Biochemist: The target is ribosomal protein L14E/L6E/L27E from Lachnospiraceae: MLEIERGMVVKSLAGHDKTQLYVIISVEGEYVYLADGKCRTMDHLKKKKKKHIQLTSYVDEDIRLGGRIENSSIRKLLKSVAAKQELEIQS

The starting nanobody, numbered sequentially, is: QVKLQQSGGGLVQPGGSLRLSCAASESIANADFTGWYRQAPGNQRELVATIFRSGSTDYADSVKGRFTISRDNAKNTVYLQMNNLEPGDTAVYYCNLWMPPSRGNLEGYWGQGTQVTVSS

Co-folded model of the target and the binder:
Amino acid sequence: MLEIERGMVVKSLAGHDKTQLYVIISVEGEYVYLADGKCRTMDHLKKKKKKHIQLTSYVDEDIRLGGRIENSSIRKLLKSVAAKQELEIQS
Amino acid sequence: QVKLQQSGGGLVQPGGSLRLSCAASESIANADFTGWYRQAPGNQRELVATIFRSGSTDYADSVKGRFTISRDNAKNTVYLQMNNLEPGDTAVYYCNLWMPPSRGNLEGYWGQGTQVTVSS
Repeated sequence: MLEIERGMVVKSLAGHDKTQLYVIISVEGEYVYLADGKCRTMDHLKKKKKKHIQLTSYVDEDIRLGGRIENSSIRKLLKSVAAKQELEIQS
Repeated sequence: QVKLQQSGGGLVQPGGSLRLSCAASESIANADFTGWYRQAPGNQRELVATIFRSGSTDYADSVKGRFTISRDNAKNTVYLQMNNLEPGDTAVYYCNLWMPPSRGNLEGYWGQGTQVTVSS
């Protein structure tokens, strides 16, 4: 029931990139289009079905509103989210 | 290689209108989506509008109701109609398109940029 929107940080549920974090750049129909600012840059997006991702609680408001989409900003976002999730696991 | 050629920018007064064009060297019918981004001096590039293969659209909040993205597959061209322009819309506008050369992967192609200046 939760609406999937651009700017949400997600984790891959399957495949070679299982557990890898992405931010949603665009959503249409059953698909999401993903970037991580590293291998999946704004020049090389990943396309996945919504059922193959898991939402985190993290949303980048600038991206949600259509703001900054630079690879470096995406890398910083995902590094921060990964660090926060690691602390949650260890707690 | 897909090449994108942009046109239609320029100087306009506040409240005015412009239409930007982005012509592709190959068919755009297979692109998963195409869009427009903009970059003002000193800022990062930001999303403006997206149109998907299905015809559905998505807009940045700052331009909703004023800008309209469309495409003409017969001309391999994407358009951005910009109405009620404001000084804050001043930027270089870039079109792009996303081609799916293989499953799960998209390659992005970008136009050269078109200056839009809104000045009283």

Structural biologist: All structures and binding effects here are computed estimates that only experiments could confirm.

Biochemist: The first round puts methionine in place of the binder's Phe52 and valine in place of Trp98. What happens?

Structural biologist: Phe52 rests against target Glu28, and Trp98 against Met42, Asp43 and Leu45. Predicted affinity decreases, so the starting design remains the incumbent. No reliable pose emerges, though losing two aromatic surfaces plausibly costs packing.

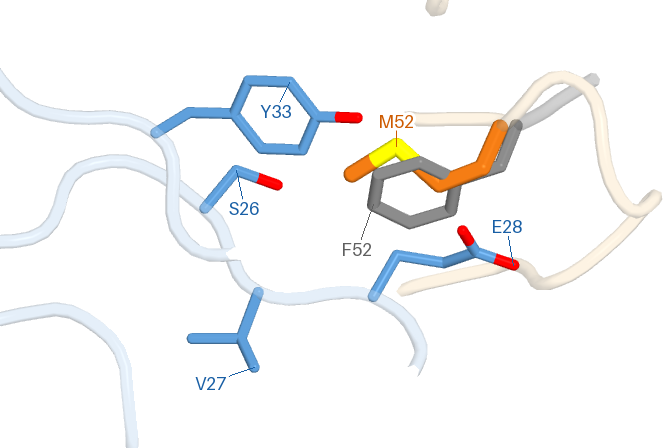
Methionine replacing Phe52, overlaid on the earlier pose near target Glu28, with the old side chain gray, the new orange and target residues blue. In every panel, a dashed line is a polar contact in that particular model; the text goes by what most predictions agree on, which may be fewer bonds.

Biochemist: What about tyrosine in place of Trp98 and arginine in place of Glu107?

Structural biologist: Trp98 covers that patch around target Leu45, while Glu107 hydrogen-bonds to His44. The modelled interaction gets stronger, and both substitutions carry forward. Tyr98 still touches Leu45 and adds a hydrogen bond to the Met42 backbone, while Arg107 lies against His44. A ring bearing a hydroxyl may suit this partly polar patch, but either change could be responsible.

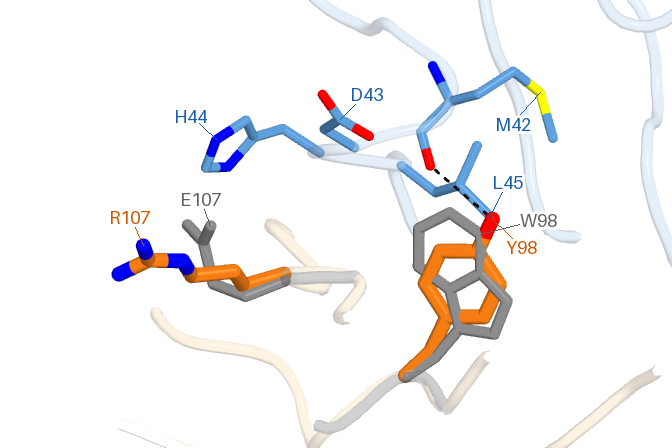
Tyr98 and Arg107 beside target Met42, His44 and Leu45.

Biochemist: Next comes valine in place of Leu106, with alanine in place of Gly108.

Structural biologist: Leu106 touches target Tyr33, Leu45 and Lys47, and the two positions form backbone hydrogen bonds with Leu45 and Asp43, respectively. Predicted affinity increases, making this the incumbent. Both bonds survive, Val106 keeps the Tyr33 contact, and Ala108 adds packing against Asp43. Valine favors an extended backbone, which may steady this stretch of CDR3.

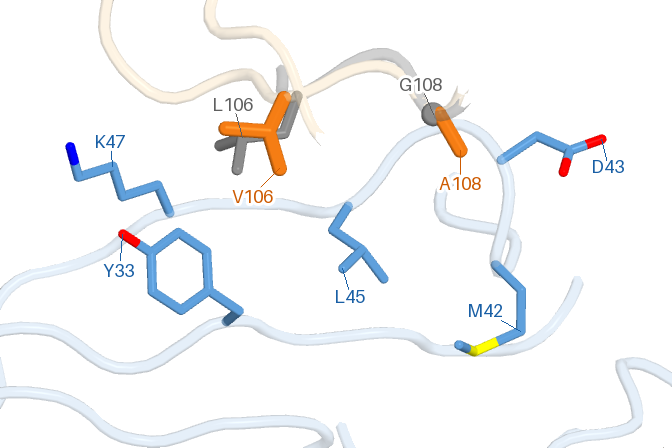
Val106 and Ala108 near target Tyr33, Asp43 and Leu45.

Biochemist: And serine in place of Asn30, with valine in place of Asn105?

Structural biologist: Asn30 has no lasting contact, whereas Asn105 hydrogen-bonds to target Arg40 and His44. The modelled interaction strengthens, and both are kept. Ser30 also stays clear, but Val105 packs against His44. Binder Pro101 now meets Lys47, and Gly104 shifts its backbone hydrogen bond from Lys47 to Arg40. The loop may be better seated this way.

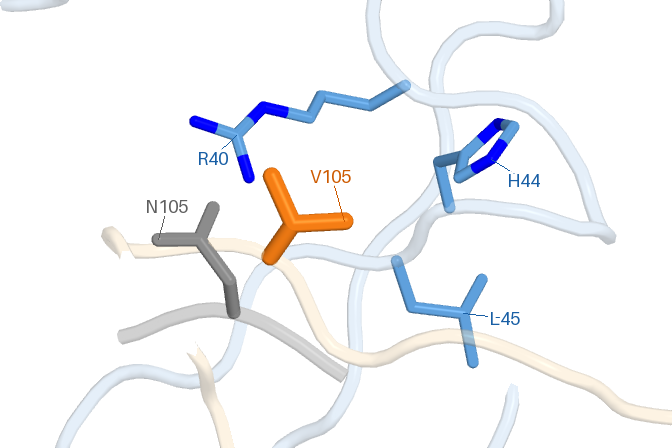
Valine replacing Asn105 near target Arg40 and His44.

Biochemist: How about glycine in place of Asp32 and threonine in place of Ser54?

Structural biologist: Asp32 forms a salt bridge with target Lys47 and a hydrogen bond with Tyr33; Ser54 hydrogen-bonds to Glu28. Predicted affinity decreases sharply. Both new residues merely graze Glu28, so the loss of polar anchors is the likely cause.

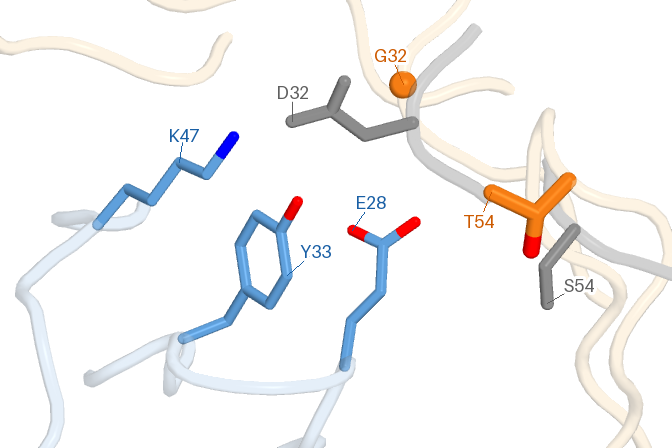
Gly32 and Thr54 with target Glu28, Tyr33 and Lys47.

Biochemist: Suppose we put aspartate in place of Ser54 and glutamine in place of Tyr98.

Structural biologist: Ser54 bonds to target Glu28, and Tyr98 engages Met42 and Leu45. The modelled interaction gets much weaker. With no dependable pose, I can only suggest that aspartate repels Glu28 and glutamine lacks the ring's packing surface.

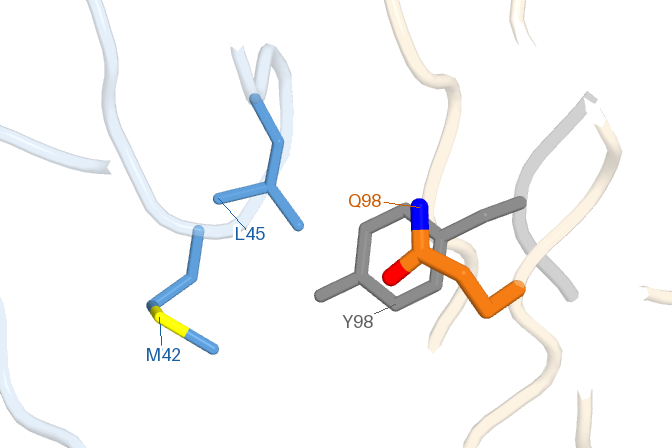
Glutamine replacing Tyr98 near target Met42 and Leu45.

Biochemist: What of isoleucine in place of Tyr98, with serine in place of Pro101?

Structural biologist: Besides Tyr98's hold on target Met42 and Leu45, this affects Pro101's packing against Lys47. There is a large decrease in predicted affinity. Neither replacement keeps a steady contact. Isoleucine probably falls short of the patch, and serine may loosen the loop.

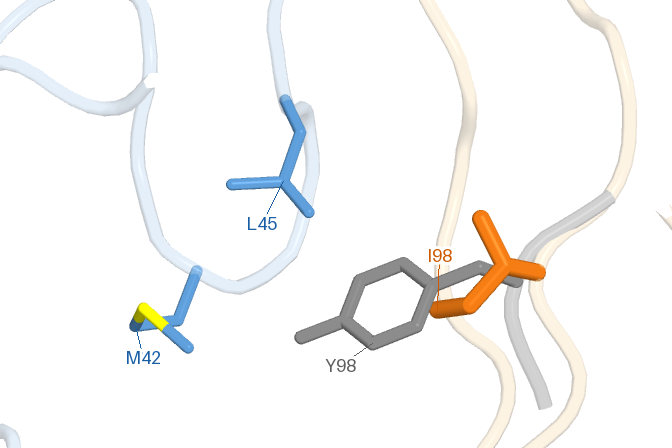
Isoleucine replacing Tyr98 near target Met42 and Leu45.

Biochemist: Now take isoleucine in place of Gly104 and leucine in place of Val106.

Structural biologist: Gly104's backbone bonds to target Arg40, and Val106 now packs on both Tyr33 and Leu45. The modelled interaction weakens. Ile104 bonds to the Lys47 backbone instead, Leu106 loses the Leu45 packing, and Pro101 leaves Lys47. Added bulk may disturb the loop's fit.

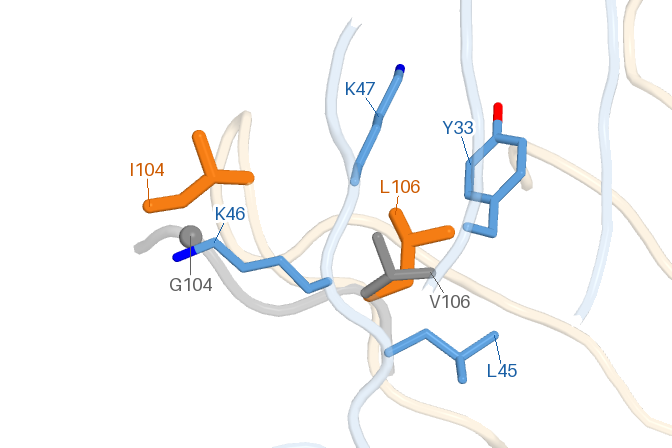
Ile104 and Leu106 near target Tyr33, Leu45 and Lys47.

Biochemist: What does tryptophan in place of Arg53 do, alongside serine in place of Asp58?

Structural biologist: Arg53 only brushes target Glu28, but Asp58 forms a salt bridge with Arg6. Predicted affinity decreases steeply. Trp53 remains marginal, Ser58 has no stable partner, and binder Asp61 lets go of Leu65. The missing charge pair is the likelier explanation.

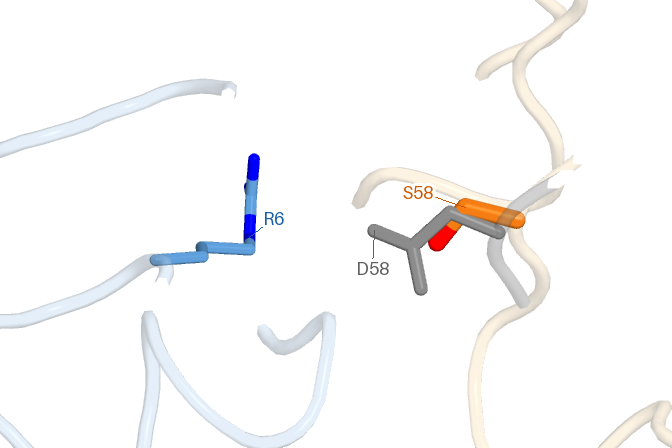
Serine replacing Asp58 near target Arg6.

Biochemist: And valine in place of the binder's Phe33, with glutamate in place of Val106?

Structural biologist: Phe33 lies against target Ser26 and Tyr33, and Val106 against Tyr33 and Leu45. The modelled interaction becomes far weaker. Val33 loses Ser26, and binder Asp32 loses its hydrogen bond to Tyr33. Glu106 reaches Lys47 without forming a salt bridge, so it may bring an unpaired charge to a hydrophobic spot.

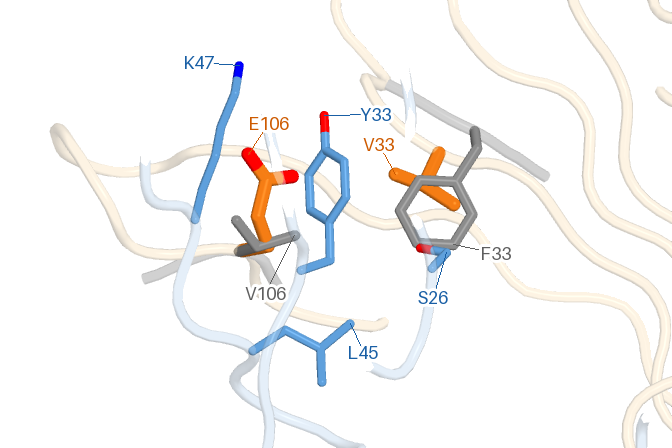
Val33 and Glu106 near target Ser26, Tyr33, Leu45 and Lys47.

Biochemist: What if methionine goes in place of both Asp32 and Val106?

Structural biologist: Both touch target Tyr33, and Asp32 also pairs with Lys47. Predicted affinity decreases greatly. The nanobody adopts a different pose, with Met32 making no steady contact and Met106 moving to Ile69. The original residues probably help fix its orientation.

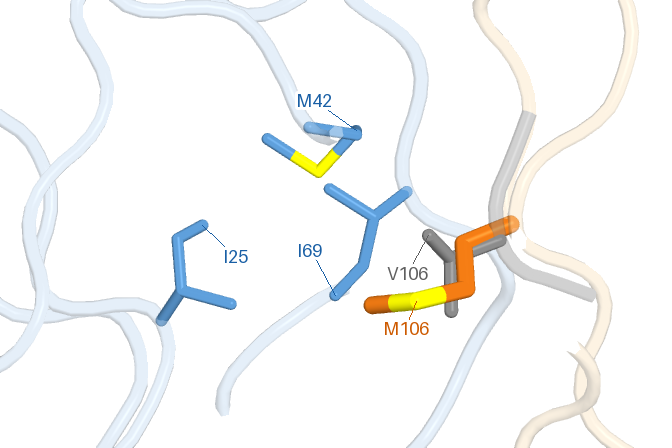
Methionine replacing Val106 near target Ile69, with the old binder overlaid on the new pose.

Biochemist: Then consider aspartate in place of Phe33 and alanine in place of Tyr59.

Structural biologist: Phe33 packs against target Ser26 and Tyr33, while Tyr59 hardly reaches Arg6. The modelled interaction is much weaker. The pose changes, with Asp33 pairing with Arg6 and Ala59 skimming Glu3. A new salt bridge apparently cannot make up for the lost arrangement.

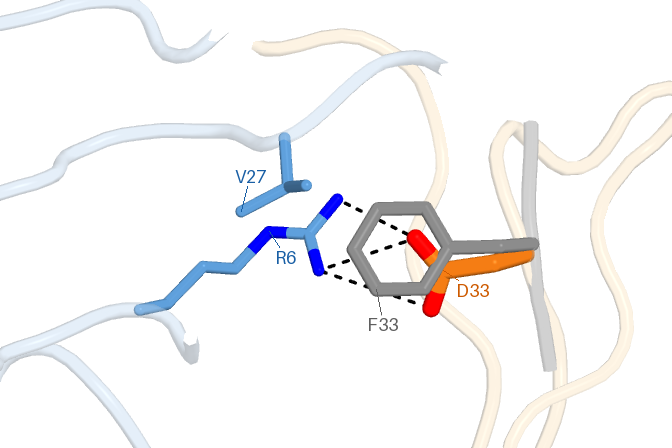
Aspartate replacing Phe33 near target Arg6 and Val27, with the old binder overlaid on the new pose.

Biochemist: How do alanine in place of Ser54 and isoleucine in place of Val106 fare?

Structural biologist: Ser54 bonds to target Glu28, and Val106 sits against Tyr33 and Leu45. Predicted affinity decreases substantially. Ile106 keeps those contacts and adds Lys47, but Ala54 cannot make the hydrogen bond. That points toward serine's hydroxyl, although isoleucine's extra bulk may also count.

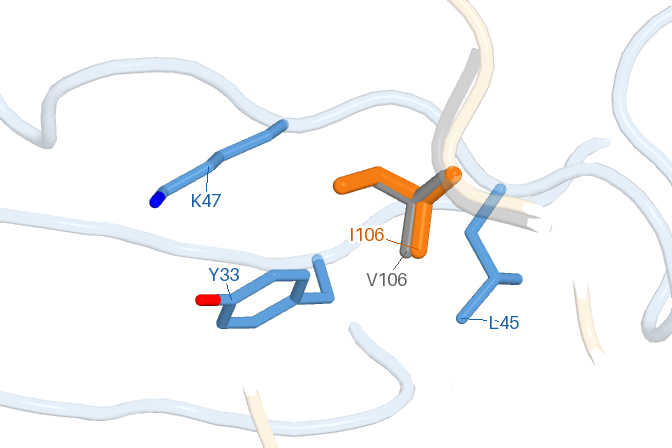
Isoleucine replacing Val106 near target Tyr33, Leu45 and Lys47.

Biochemist: What about phenylalanine in place of Tyr98 and alanine in place of Gly104?

Structural biologist: Tyr98 hydrogen-bonds to the target's Met42 backbone, and Gly104 to Arg40. The modelled interaction gets far weaker. Phe98 still packs on Leu45 but has no hydroxyl for Met42. Ala104 switches to the Lys47 backbone, and Pro101 loses its contact. Either small change could explain the drop.

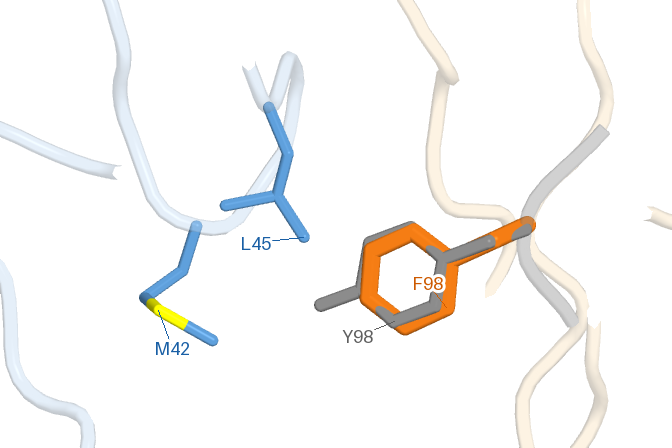
Phenylalanine replacing Tyr98 near target Met42 and Leu45.

Biochemist: And glycine in place of Asp32, with lysine in place of Gly104?

Structural biologist: Asp32 holds target Tyr33 and Lys47, while Gly104 bonds to Arg40. The decrease in predicted affinity is large. Gly32 gives up both partners, and Lys104 repeats the switch to the Lys47 backbone, with Pro101 again disengaging. Removing an acid and adding a base probably suits this positive patch poorly.

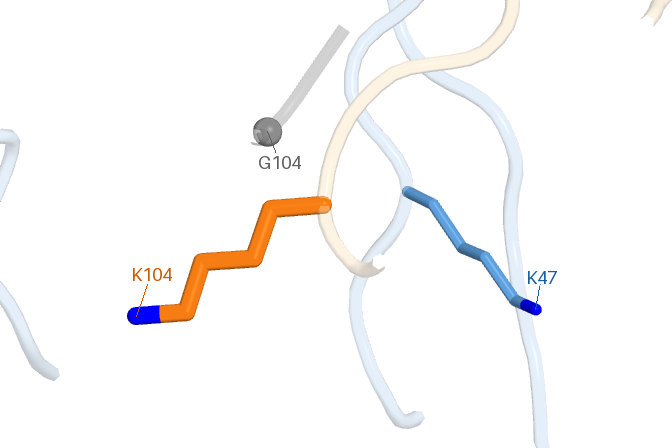
Lysine replacing Gly104 near target Lys47.

Biochemist: What happens with asparagine in place of Val105 and leucine in place of Val106?

Structural biologist: The valines pack against target His44, Tyr33 and Leu45. Restoring these starting residues makes the modelled interaction weaker. Asn105 bonds to Arg40, Leu106 adds a Lys47 contact, and Gly104 trades Arg40 for Lys47. The valine pair seems to shape the loop better.

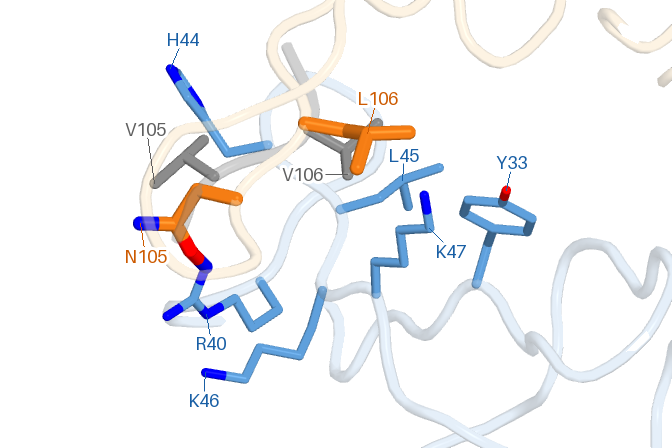
Asn105 and Leu106 near target Arg40, His44, Leu45 and Lys47.

Biochemist: And glutamate in place of Ser56, with methionine in place of Asp58?

Structural biologist: Ser56 sits just within reach of target Glu28, and Asp58 pairs with Arg6. Predicted affinity decreases sharply. Glu56 brings a negative charge close to Glu28, while Met58 only packs against Arg6. Repulsion and the lost salt bridge probably both contribute.

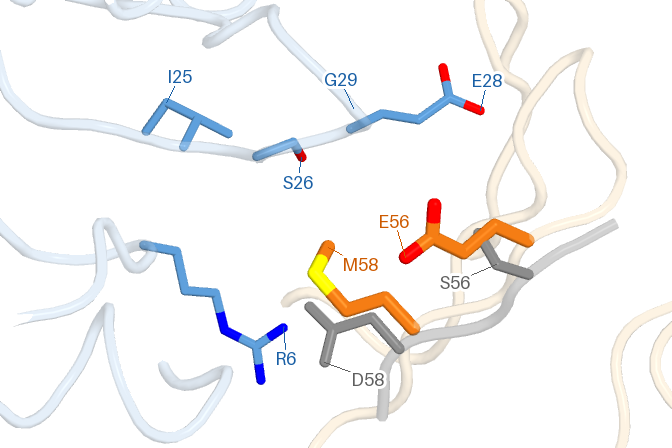
Glu56 and Met58 near target Glu28 and Arg6.

Biochemist: Which design comes out best overall?

Structural biologist: The incumbent from round four, carrying Ser30, Tyr98, Val105, Val106, Arg107 and Ala108. Its interface is confidently modelled, and its predicted affinity is far higher than at the start. Its sequence is: QVKLQQSGGGLVQPGGSLRLSCAASESIASADFTGWYRQAPGNQRELVATIFRSGSTDYADSVKGRFTISRDNAKNTVYLQMNNLEPGDTAVYYCNLYMPPSRGVVRAYWGQGTQVTVSS

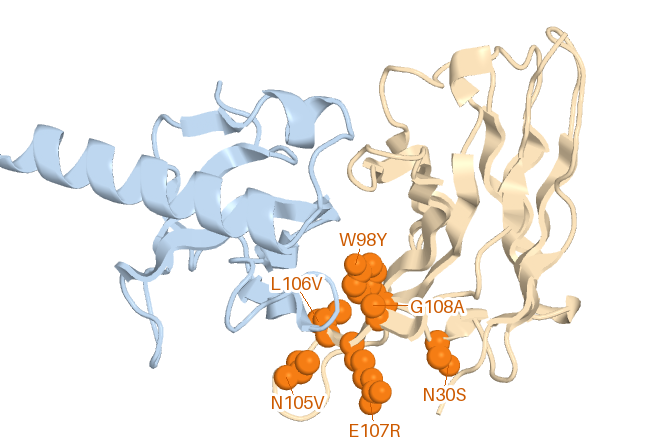
The final complex, with the target pale blue, the binder pale orange and side chains that differ from the start as orange spheres.

Biochemist: So what does this target want from a binder?

Structural biologist: Substitutions came in pairs, so individual roles are inferred. The predictions favor aspartates at binder positions 32 and 58, facing target Lys47 and Arg6, a serine at 54 for Glu28, and aromatic packing from Phe33 and Phe52. In CDR3, they favor tyrosine at 98 for target Met42 and Leu45, proline at 101, glycine at 104, and compact hydrophobic residues at 105, 106 and 108 along the target's Asp43 to Leu45 stretch. The unchanged framework adds contacts around target Gly66 to Glu70.

The predictions argue against acids near target Glu28, removing either salt bridge, adding a side chain at binder position 104, or going larger than valine at 106.